The target is single-stranded DNA-binding protein.

Target sequence: MSVNSVSLVGRAGRDPEVRYFESGSIVANLTLAVNRRSKQDEPDWFNLEIWGKQAQVAADYVKKGSLIGITGSFKLDQWKDKNTGEERQKPVVRVDRLELLGTRRDDESRFNNQQQNMPHTNEEDIPF

Starting binder sequence: GPLITQAEYDRLWDEGERALAAFAKAFLKKAKENGNYEEAKKKLQEFIKPYYRAMHAFLEALLQ

Here is the predicted structure of the unmutated complex.
Amino acid sequence: MSVNSVSLVGRAGRDPEVRYFESGSIVANLTLAVNRRSKQDEPDWFNLEIWGKQAQVAADYVKKGSLIGITGSFKLDQWKDKNTGEERQKPVVRVDRLELLGTRRDDESRFNNQQQNMPHTNEEDIPF
Amino acid sequence: GPLITQAEYDRLWDEGERALAAFAKAFLKKAKENGNYEEAKKKLQEFIKPYYRAMHAFLEALLQ
Repeated sequence: MSVNSVSLVGRAGRDPEVRYFESGSIVANLTLAVNRRSKQDEPDWFNLEIWGKQAQVAADYVKKGSLIGITGSFKLDQWKDKNTGEERQKPVVRVDRLELLGTRRDDESRFNNQQQNMPHTNEEDIPF
Repeated sequence: GPLITQAEYDRLWDEGERALAAFAKAFLKKAKENGNYEEAKKKLQEFIKPYYRAMHAFLEALLQ
């Protein structure tokens, strides 16, 4: 048994790209922006690959800007560049667990008086 | 309260996934024998997305 564990919290960089295969498999791919300590720094970007049940959860609930948490493992996708012949690799996080950490839509549908439709509030309430 | 537990949710999802896979395999095998594999494959792919959306919505409703 080896150790390969990744845990990340961040915001989806795009709506998930969801593919449904004739075998019945589902995959969702998206990017995740993870902030560094300083907000002046650009975020770290991770490529996420989510299969099966969790892929359908992503398809239904995750959109660009959604705050999510994941646990999973790294894999290195490797290929040879067709133009240069150079070996290439892409780190991808294979997601095991996906957690939805908050959206304004969920809050708006439940609360009447103290919850507001202010995008400003969500952005200020969520940063690390 | 909920009509199922999370463990039952997971099991039912697995059963739904296996049922779809078995149907897809049999359907495409028959379509290949009949010479209309590409048309059948397209129709199957159009079915799979609403299948999973419906199953997900249903299982969520049973969970709470």

None of these binders has been made or tested, so every structure and binding effect here is a computed prediction.

## Mutant 1: Leu20, Gln45 and Arg53

We begin by changing the binder's Leu20 to Phe, Gln45 to Glu and Arg53 to Phe. Leu20, in the first helix, grazes the target's Gly24. In the second helix, Gln45 brushes target Tyr20 and Glu22, and Arg53 forms a salt bridge with target Asp60.

The combination is predicted to be damaging, and we keep the starting design. The mutant has no reliable placement on the target. Phenylalanine cannot pair with a negative charge, so losing the salt bridge may contribute.

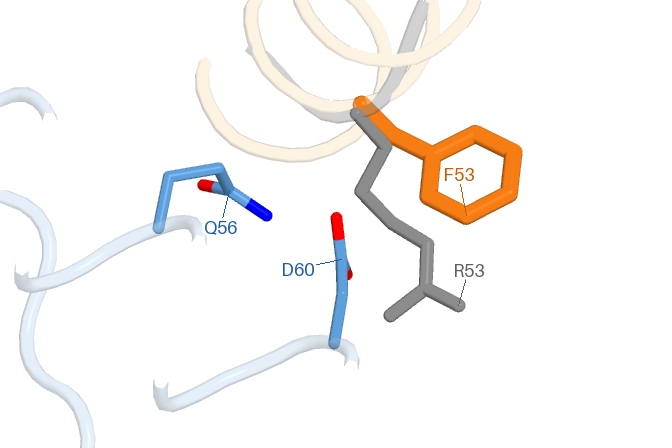
Arg53 to Phe, overlaid on the earlier pose, with the old side chain gray, the new one orange and target Gln56 and Asp60 blue. Each close-up shows one of several predicted models, with close polar atoms joined by dashes; the discussion ignores those that don't recur across predictions.

## Mutant 2: Leu28, Leu44 and Glu60

Next come Leu28 to Phe, Leu44 to Glu and Glu60 to Met. Leu28 rests against the target's Glu22, a loop residue that Leu44 just reaches. Glu60 lies at the edge of target Tyr61.

This set is predicted to be damaging, and its position on the target is uncertain. A glutamate at 44 might repel target Glu22, though the three changes cannot be separated.

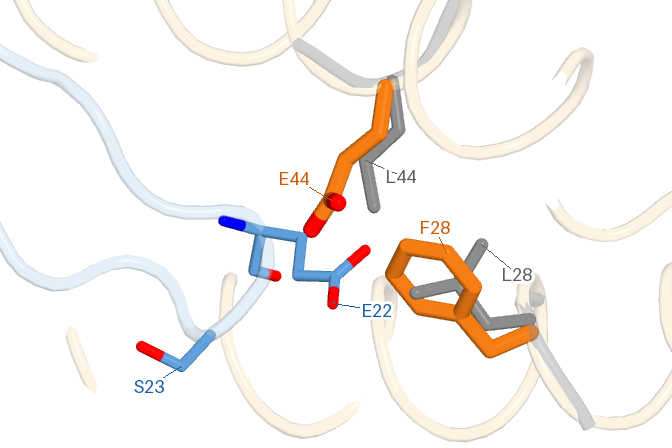
Leu44 to Glu and Leu28 to Phe, overlaid on the earlier pose near target Glu22 and Ser23.

## Mutant 3: Glu17 and Tyr52

Here we change Glu17 to Arg and Tyr52 to Lys. Glu17 only skims the target's Gly24 and Gly52. Tyr52, in the second helix, lies against target Tyr20, Gly24, Ile26 and Gln56, and hydrogen-bonds to the Gly24 backbone.

The pair is predicted to be damaging. No convincing complex emerges, perhaps because a thin, charged lysine replaces a broad ring poorly.

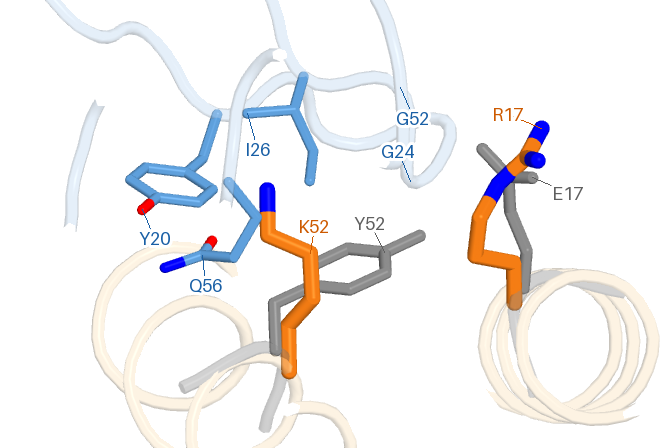
Tyr52 to Lys and Glu17 to Arg, overlaid on the earlier pose with target Tyr20, Gly24, Ile26, Gly52 and Gln56.

## Mutant 4: Leu28, Leu44 and Ile48

This mutant carries Leu28 to His, Leu44 to Tyr and Ile48 to Glu. All three original side chains meet the target's Glu22, Leu44 only faintly, and Ile48 also presses on target Tyr20.

Together, the changes are predicted to be damaging, with no dependable pose. They make a hydrophobic patch more polar and put another acid near target Glu22, either of which could be costly.

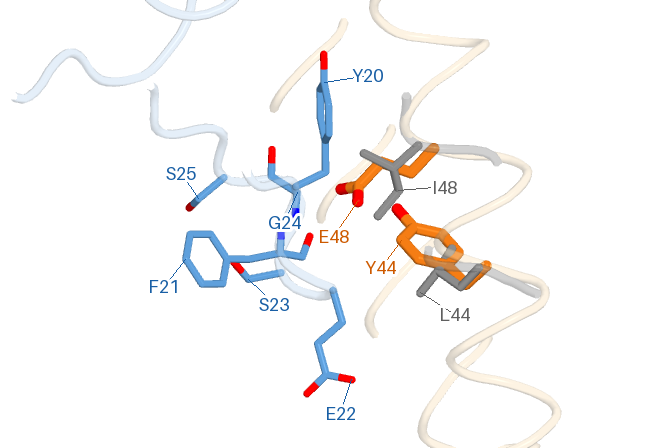
Ile48 to Glu and Leu44 to Tyr, overlaid on the earlier pose beside target Tyr20 through Ser25.

## Mutant 5: Ala21, Lys49 and Glu60

Now we try Ala21 to Met, Lys49 to Arg and Glu60 to Ala. Lys49 leans on the target's Tyr20, while Ala21 and Glu60 have marginal contact with target Ser23 and Tyr61, respectively.

The effect is predicted to be damaging. The binder's placement becomes unclear, and the old contacts single out no cause, although methionine may crowd the space that alanine occupies.

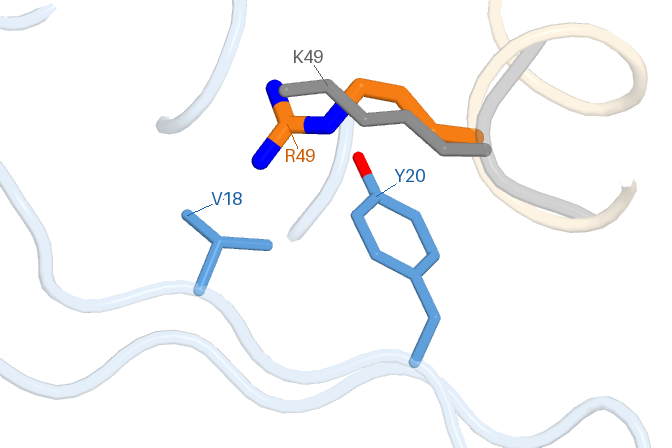
Lys49 to Arg, overlaid on the earlier pose near target Val18 and Tyr20.

## Mutant 6: Lys41 and Tyr52

The changes are Lys41 to Arg and Tyr52 to Thr, both in the second helix. Lys41 sits against the target's Glu22, and Tyr52 spans target Tyr20, Gly24, Ile26 and Gln56.

These substitutions are predicted to be damaging, leaving no trustworthy pose. Arginine preserves the charge at 41, so suspicion falls on threonine, which is probably too short to reach the tyrosine's partners.

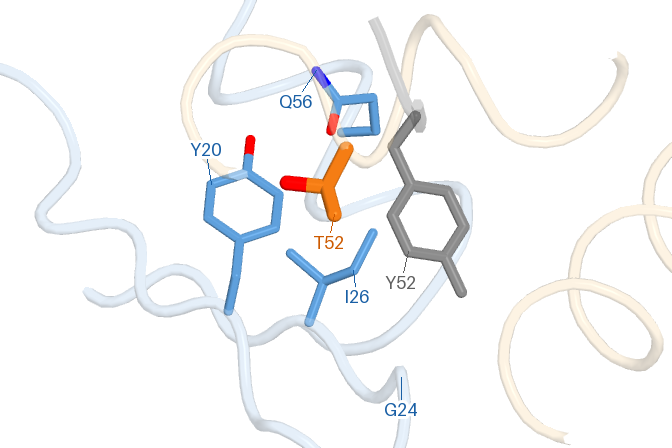
Tyr52 to Thr, overlaid on the earlier pose among target Tyr20, Gly24, Ile26 and Gln56.

## Mutant 7: Asp10 and Glu17

In the first helix, we change Asp10 to Asn and Glu17 to Gly. Asp10 makes a salt bridge with the target's Lys53, and Glu17 grazes target Gly24 and Gly52.

Removing both acids is predicted to be damaging, and the binder finds no clear seat. Asparagine lacks the charge for a salt bridge, and glycine tends to loosen helices. Either could be responsible.

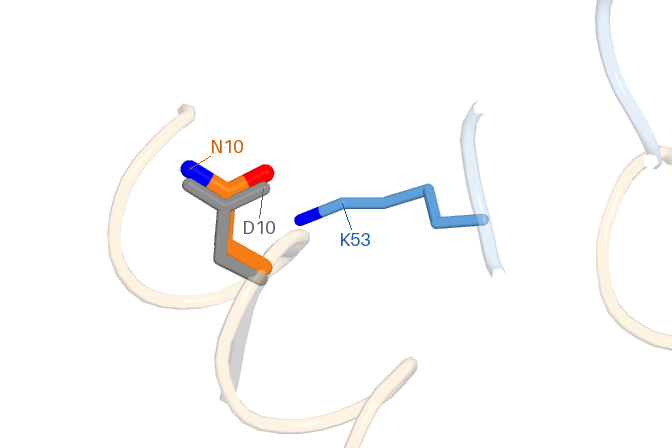
Asp10 to Asn, overlaid on the earlier pose next to target Lys53.

## Mutant 8: Tyr37

Here we change Tyr37 to Asp. The tyrosine, in the second helix, hydrogen-bonds to the target's Glu22.

The change is predicted to be tolerated, but with no real gain we keep the starting design. Aspartate makes no lasting target contact, suggesting that this hydrogen bond contributes little.

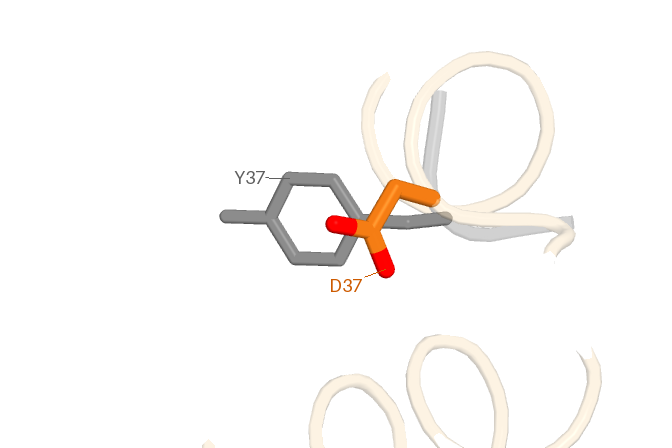
Tyr37 to Asp, with the old binder overlaid on the new pose and no target residue near enough to draw.

## Mutant 9: Ile48

We now change Ile48 to Met. The isoleucine lies against the target's Tyr20 and Glu22.

This substitution is predicted to be highly advantageous, and the mutant becomes the best design so far. Met48 keeps the contact with target Tyr20 and trades Glu22 for Gly24. Binder Trp13 gains contact with target Gly52, while binder Tyr52 stops packing against Gly24 but still hydrogen-bonds to its backbone. A flexible, unbranched hydrophobic chain may help this version of the binder settle against the target's strands.

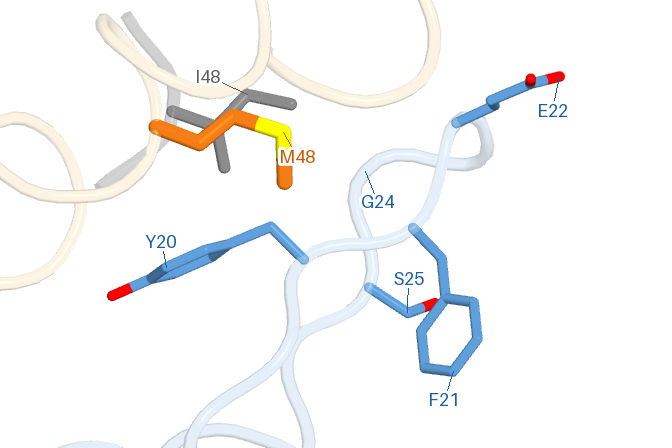
Ile48 to Met beside target Tyr20, Phe21, Glu22, Gly24 and Ser25.

## Mutant 10: Tyr52 and His56

With Met48 in place, we change Tyr52 to Asn and His56 to Leu. Tyr52 touches the target's Tyr20, Ile26 and Gln56 and bonds to the Gly24 backbone. His56 nestles against target Gln56, Val57, Asp60 and Tyr61, hydrogen-bonding to Asp60.

This pair is predicted to be severely damaging, and no credible pose remains. Asparagine lacks tyrosine's reach and leucine's side chain cannot hydrogen-bond, so two anchors probably weaken at once.

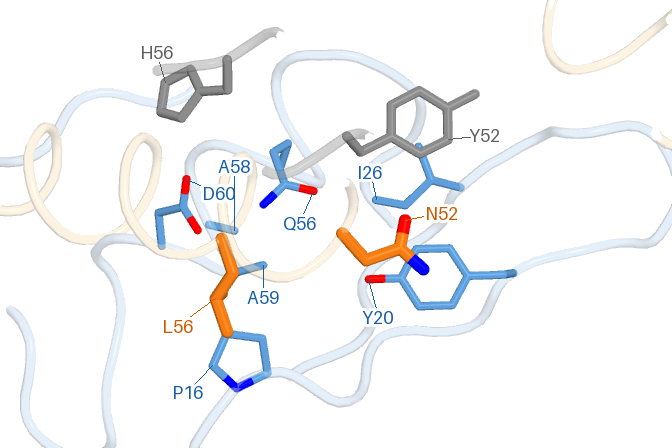
Tyr52 to Asn and His56 to Leu, overlaid on the earlier pose near target Tyr20, Ile26, Gln56 and Asp60.

## Mutant 11: Gly1 and Gln45

Next are Gly1 to Ser and Gln45 to Glu. Gly1, at the binder's tip, has no consistent target contact. In the Met48 design, Gln45 hydrogen-bonds to the backbone of the target's Tyr20.

The two changes are predicted to be damaging. Ser1 also makes no regular contact, and Glu45 rests on target Tyr20 without the hydrogen bond. Glutamate lacks glutamine's donor group, which may matter in a pose that uses this bond.

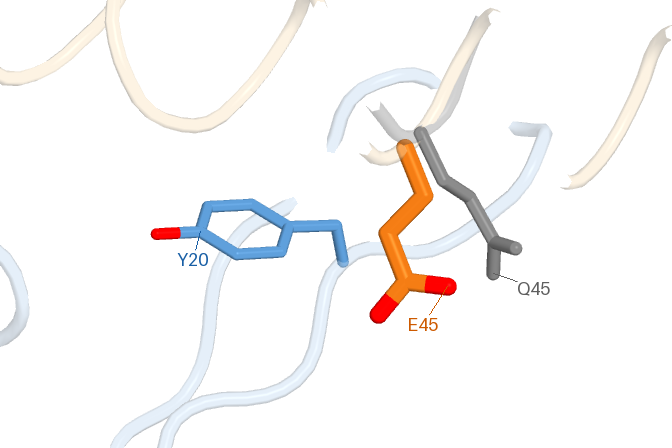
Gln45 to Glu beside target Tyr20.

## Mutant 12: Leu28 and Lys49

This time we change Leu28 to Met and Lys49 to Glu. Leu28 contacts the target's Glu22, and Lys49 lies along target Tyr20.

Heavily damaging is the predicted result, with no well-defined complex. Glutamate is shorter than lysine and may cover the ring less well. However, arginine at 49 also appears in a poorer mutant, as does every replacement of Leu28, so the cause remains open.

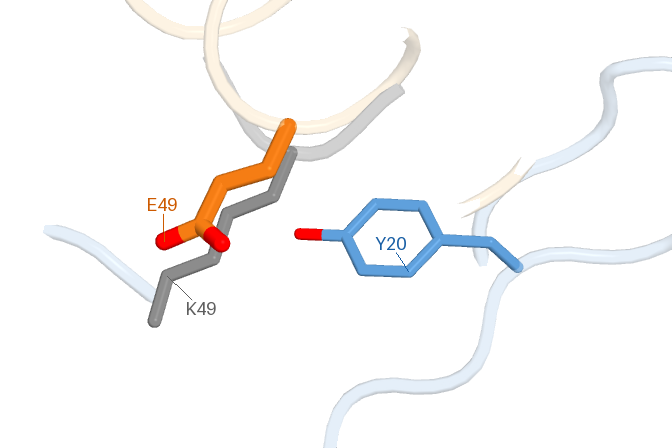
Lys49 to Glu, overlaid on the earlier pose beside target Tyr20.

## Mutant 13: Pro50 and Arg53

In the second helix, we change Pro50 to Ile and Arg53 to Lys. Pro50 has no persistent target contact, and Arg53 now only brushes the target's Gln56 and Asp60.

The pair is predicted to be advantageous and joins Met48 in the best design so far. Binder Lys53 forms a salt bridge with target Asp60, while Ile50 makes no steady contact. The restored charge pair may help, as may removing a proline, which interrupts a helix's backbone hydrogen bonding.

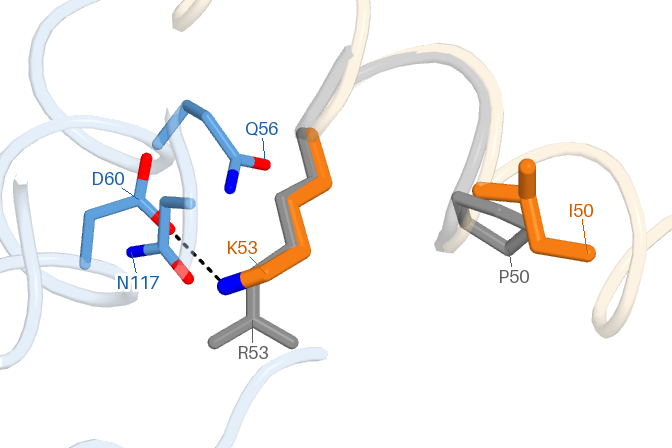
Arg53 to Lys and Pro50 to Ile, with the old binder overlaid on the new pose near target Gln56, Asp60 and Asn117.

## Mutant 14: Gly16

Now we change Gly16 to Tyr, at a position in the first helix with no regular target contact.

The larger residue is predicted to be tolerated, with essentially no effect, and is not carried forward. Tyr16 does not engage the target either, which probably explains the indifference. Elsewhere, binder Glu60 gains packing and a hydrogen bond with target Tyr61, without apparent benefit.

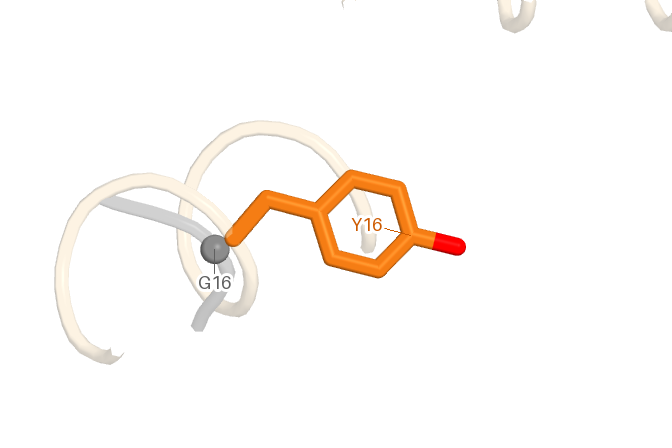
Gly16 to Tyr, with no target residue close enough to draw.

## Mutant 15: Tyr9, Ala21 and Lys53

This mutant combines Tyr9 to Glu, Ala21 to Leu and Lys53 to Leu. Tyr9 grazes the target's Lys53, and Ala21 skims target Ser23 and Gly24. The binder's own Lys53 holds the salt bridge to target Asp60.

The trio is predicted to be very damaging, and the pose becomes unreliable. As in Mutant 1, a hydrophobic residue at 53 cannot pair with target Asp60. As in Mutant 5, extra bulk at 21 could crowd the target's loop.

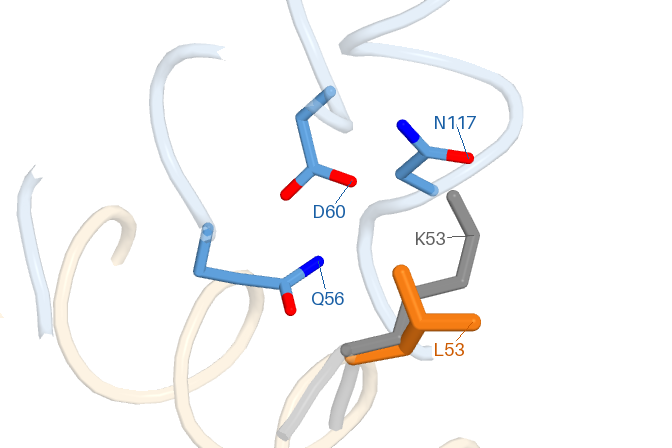
Lys53 to Leu, overlaid on the earlier pose near target Gln56, Asp60 and Asn117.

## Mutant 16: Gln45, Met48 and Tyr51

Here we change Gln45 to Glu, Met48 to Ile and Tyr51 to Phe. Gln45 now only just reaches the target's Tyr20, Met48 rests on target Tyr20 and Gly24, and Tyr51 has no stable target contact.

This combination is predicted to be advantageous, and we keep all three changes. The binder shifts on the target. Ile48 retains methionine's partners, Glu45 still grazes target Tyr20, and Phe51 makes no steady contact. Binder Glu60 gains a hydrogen bond to target Tyr61, while Trp13 loses its packing against target Gly52 and Gln56, and Tyr52 against target Tyr20.

These contacts do not readily explain the gain. Context seems to matter: unlike in Mutant 11, Gln45 has no hydrogen bond to lose, and isoleucine now reaches target Gly24, as it did not at the start.

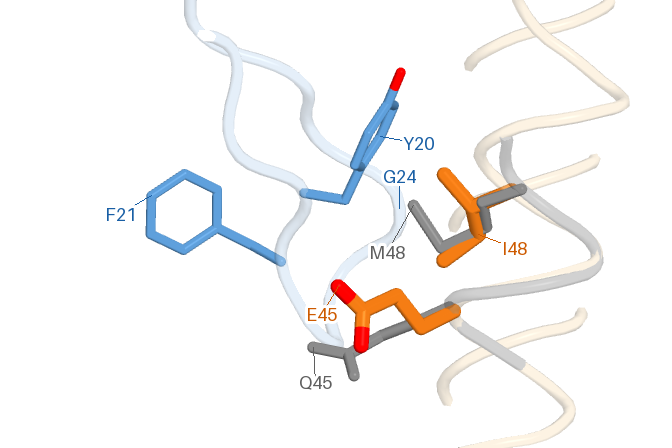
Met48 to Ile and Gln45 to Glu, with the old binder overlaid on the new pose near target Tyr20, Phe21 and Gly24.

## What the target asks of a binder

Mutant 16 is the best design overall, with a confidently modelled interface and a large predicted advantage over the start. It differs from the start by Gln45 to Glu, Pro50 to Ile, Tyr51 to Phe and Arg53 to Lys.

Final binder sequence: GPLITQAEYDRLWDEGERALAAFAKAFLKKAKENGNYEEAKKKLEEFIKIFYKAMHAFLEALLQ

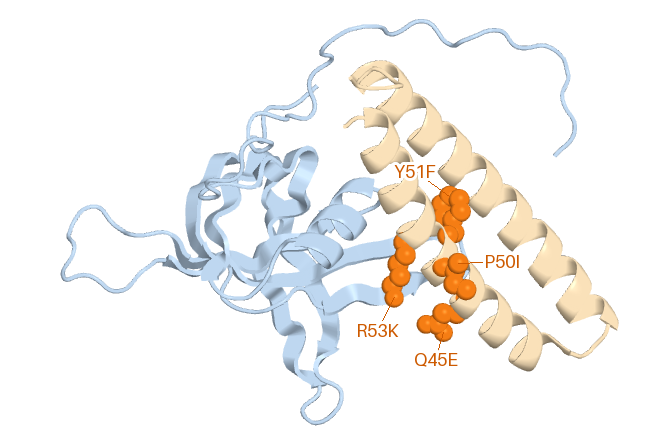
The final complex, with the target pale blue, the binder pale orange and side chains that differ from the start as orange spheres.

Along the target's strands, the predictions favor a hydrophobic residue at binder position 48 against Tyr20 and Gly24, either methionine or isoleucine depending on its surroundings. They favor tyrosine at 52, bonding to the target's Gly24 backbone and covering Ile26 and Gln56. Binder Lys49 and Leu20 add contact with target Tyr20 and Gly24, respectively. At target Glu22, Leu28 supplies packing and Lys41 a salt bridge, while Tyr37's hydrogen bond appears dispensable.

On the target's helical patch, the favored designs keep Asp10 and Trp13 against target Lys53, and His56 hydrogen-bonded to target Asp60, with Glu60 beside target Tyr61. They also keep a positive residue at binder position 53, although its salt bridge is not among the final design's main contacts.

Most changes come in groups, so the cautions are tentative. The predictions disfavor small or charged replacements for Tyr52, an acid at 48, hydrophobic residues at 53 or 56, extra bulk at 21, and replacing Asp10, Leu28 or Lys49.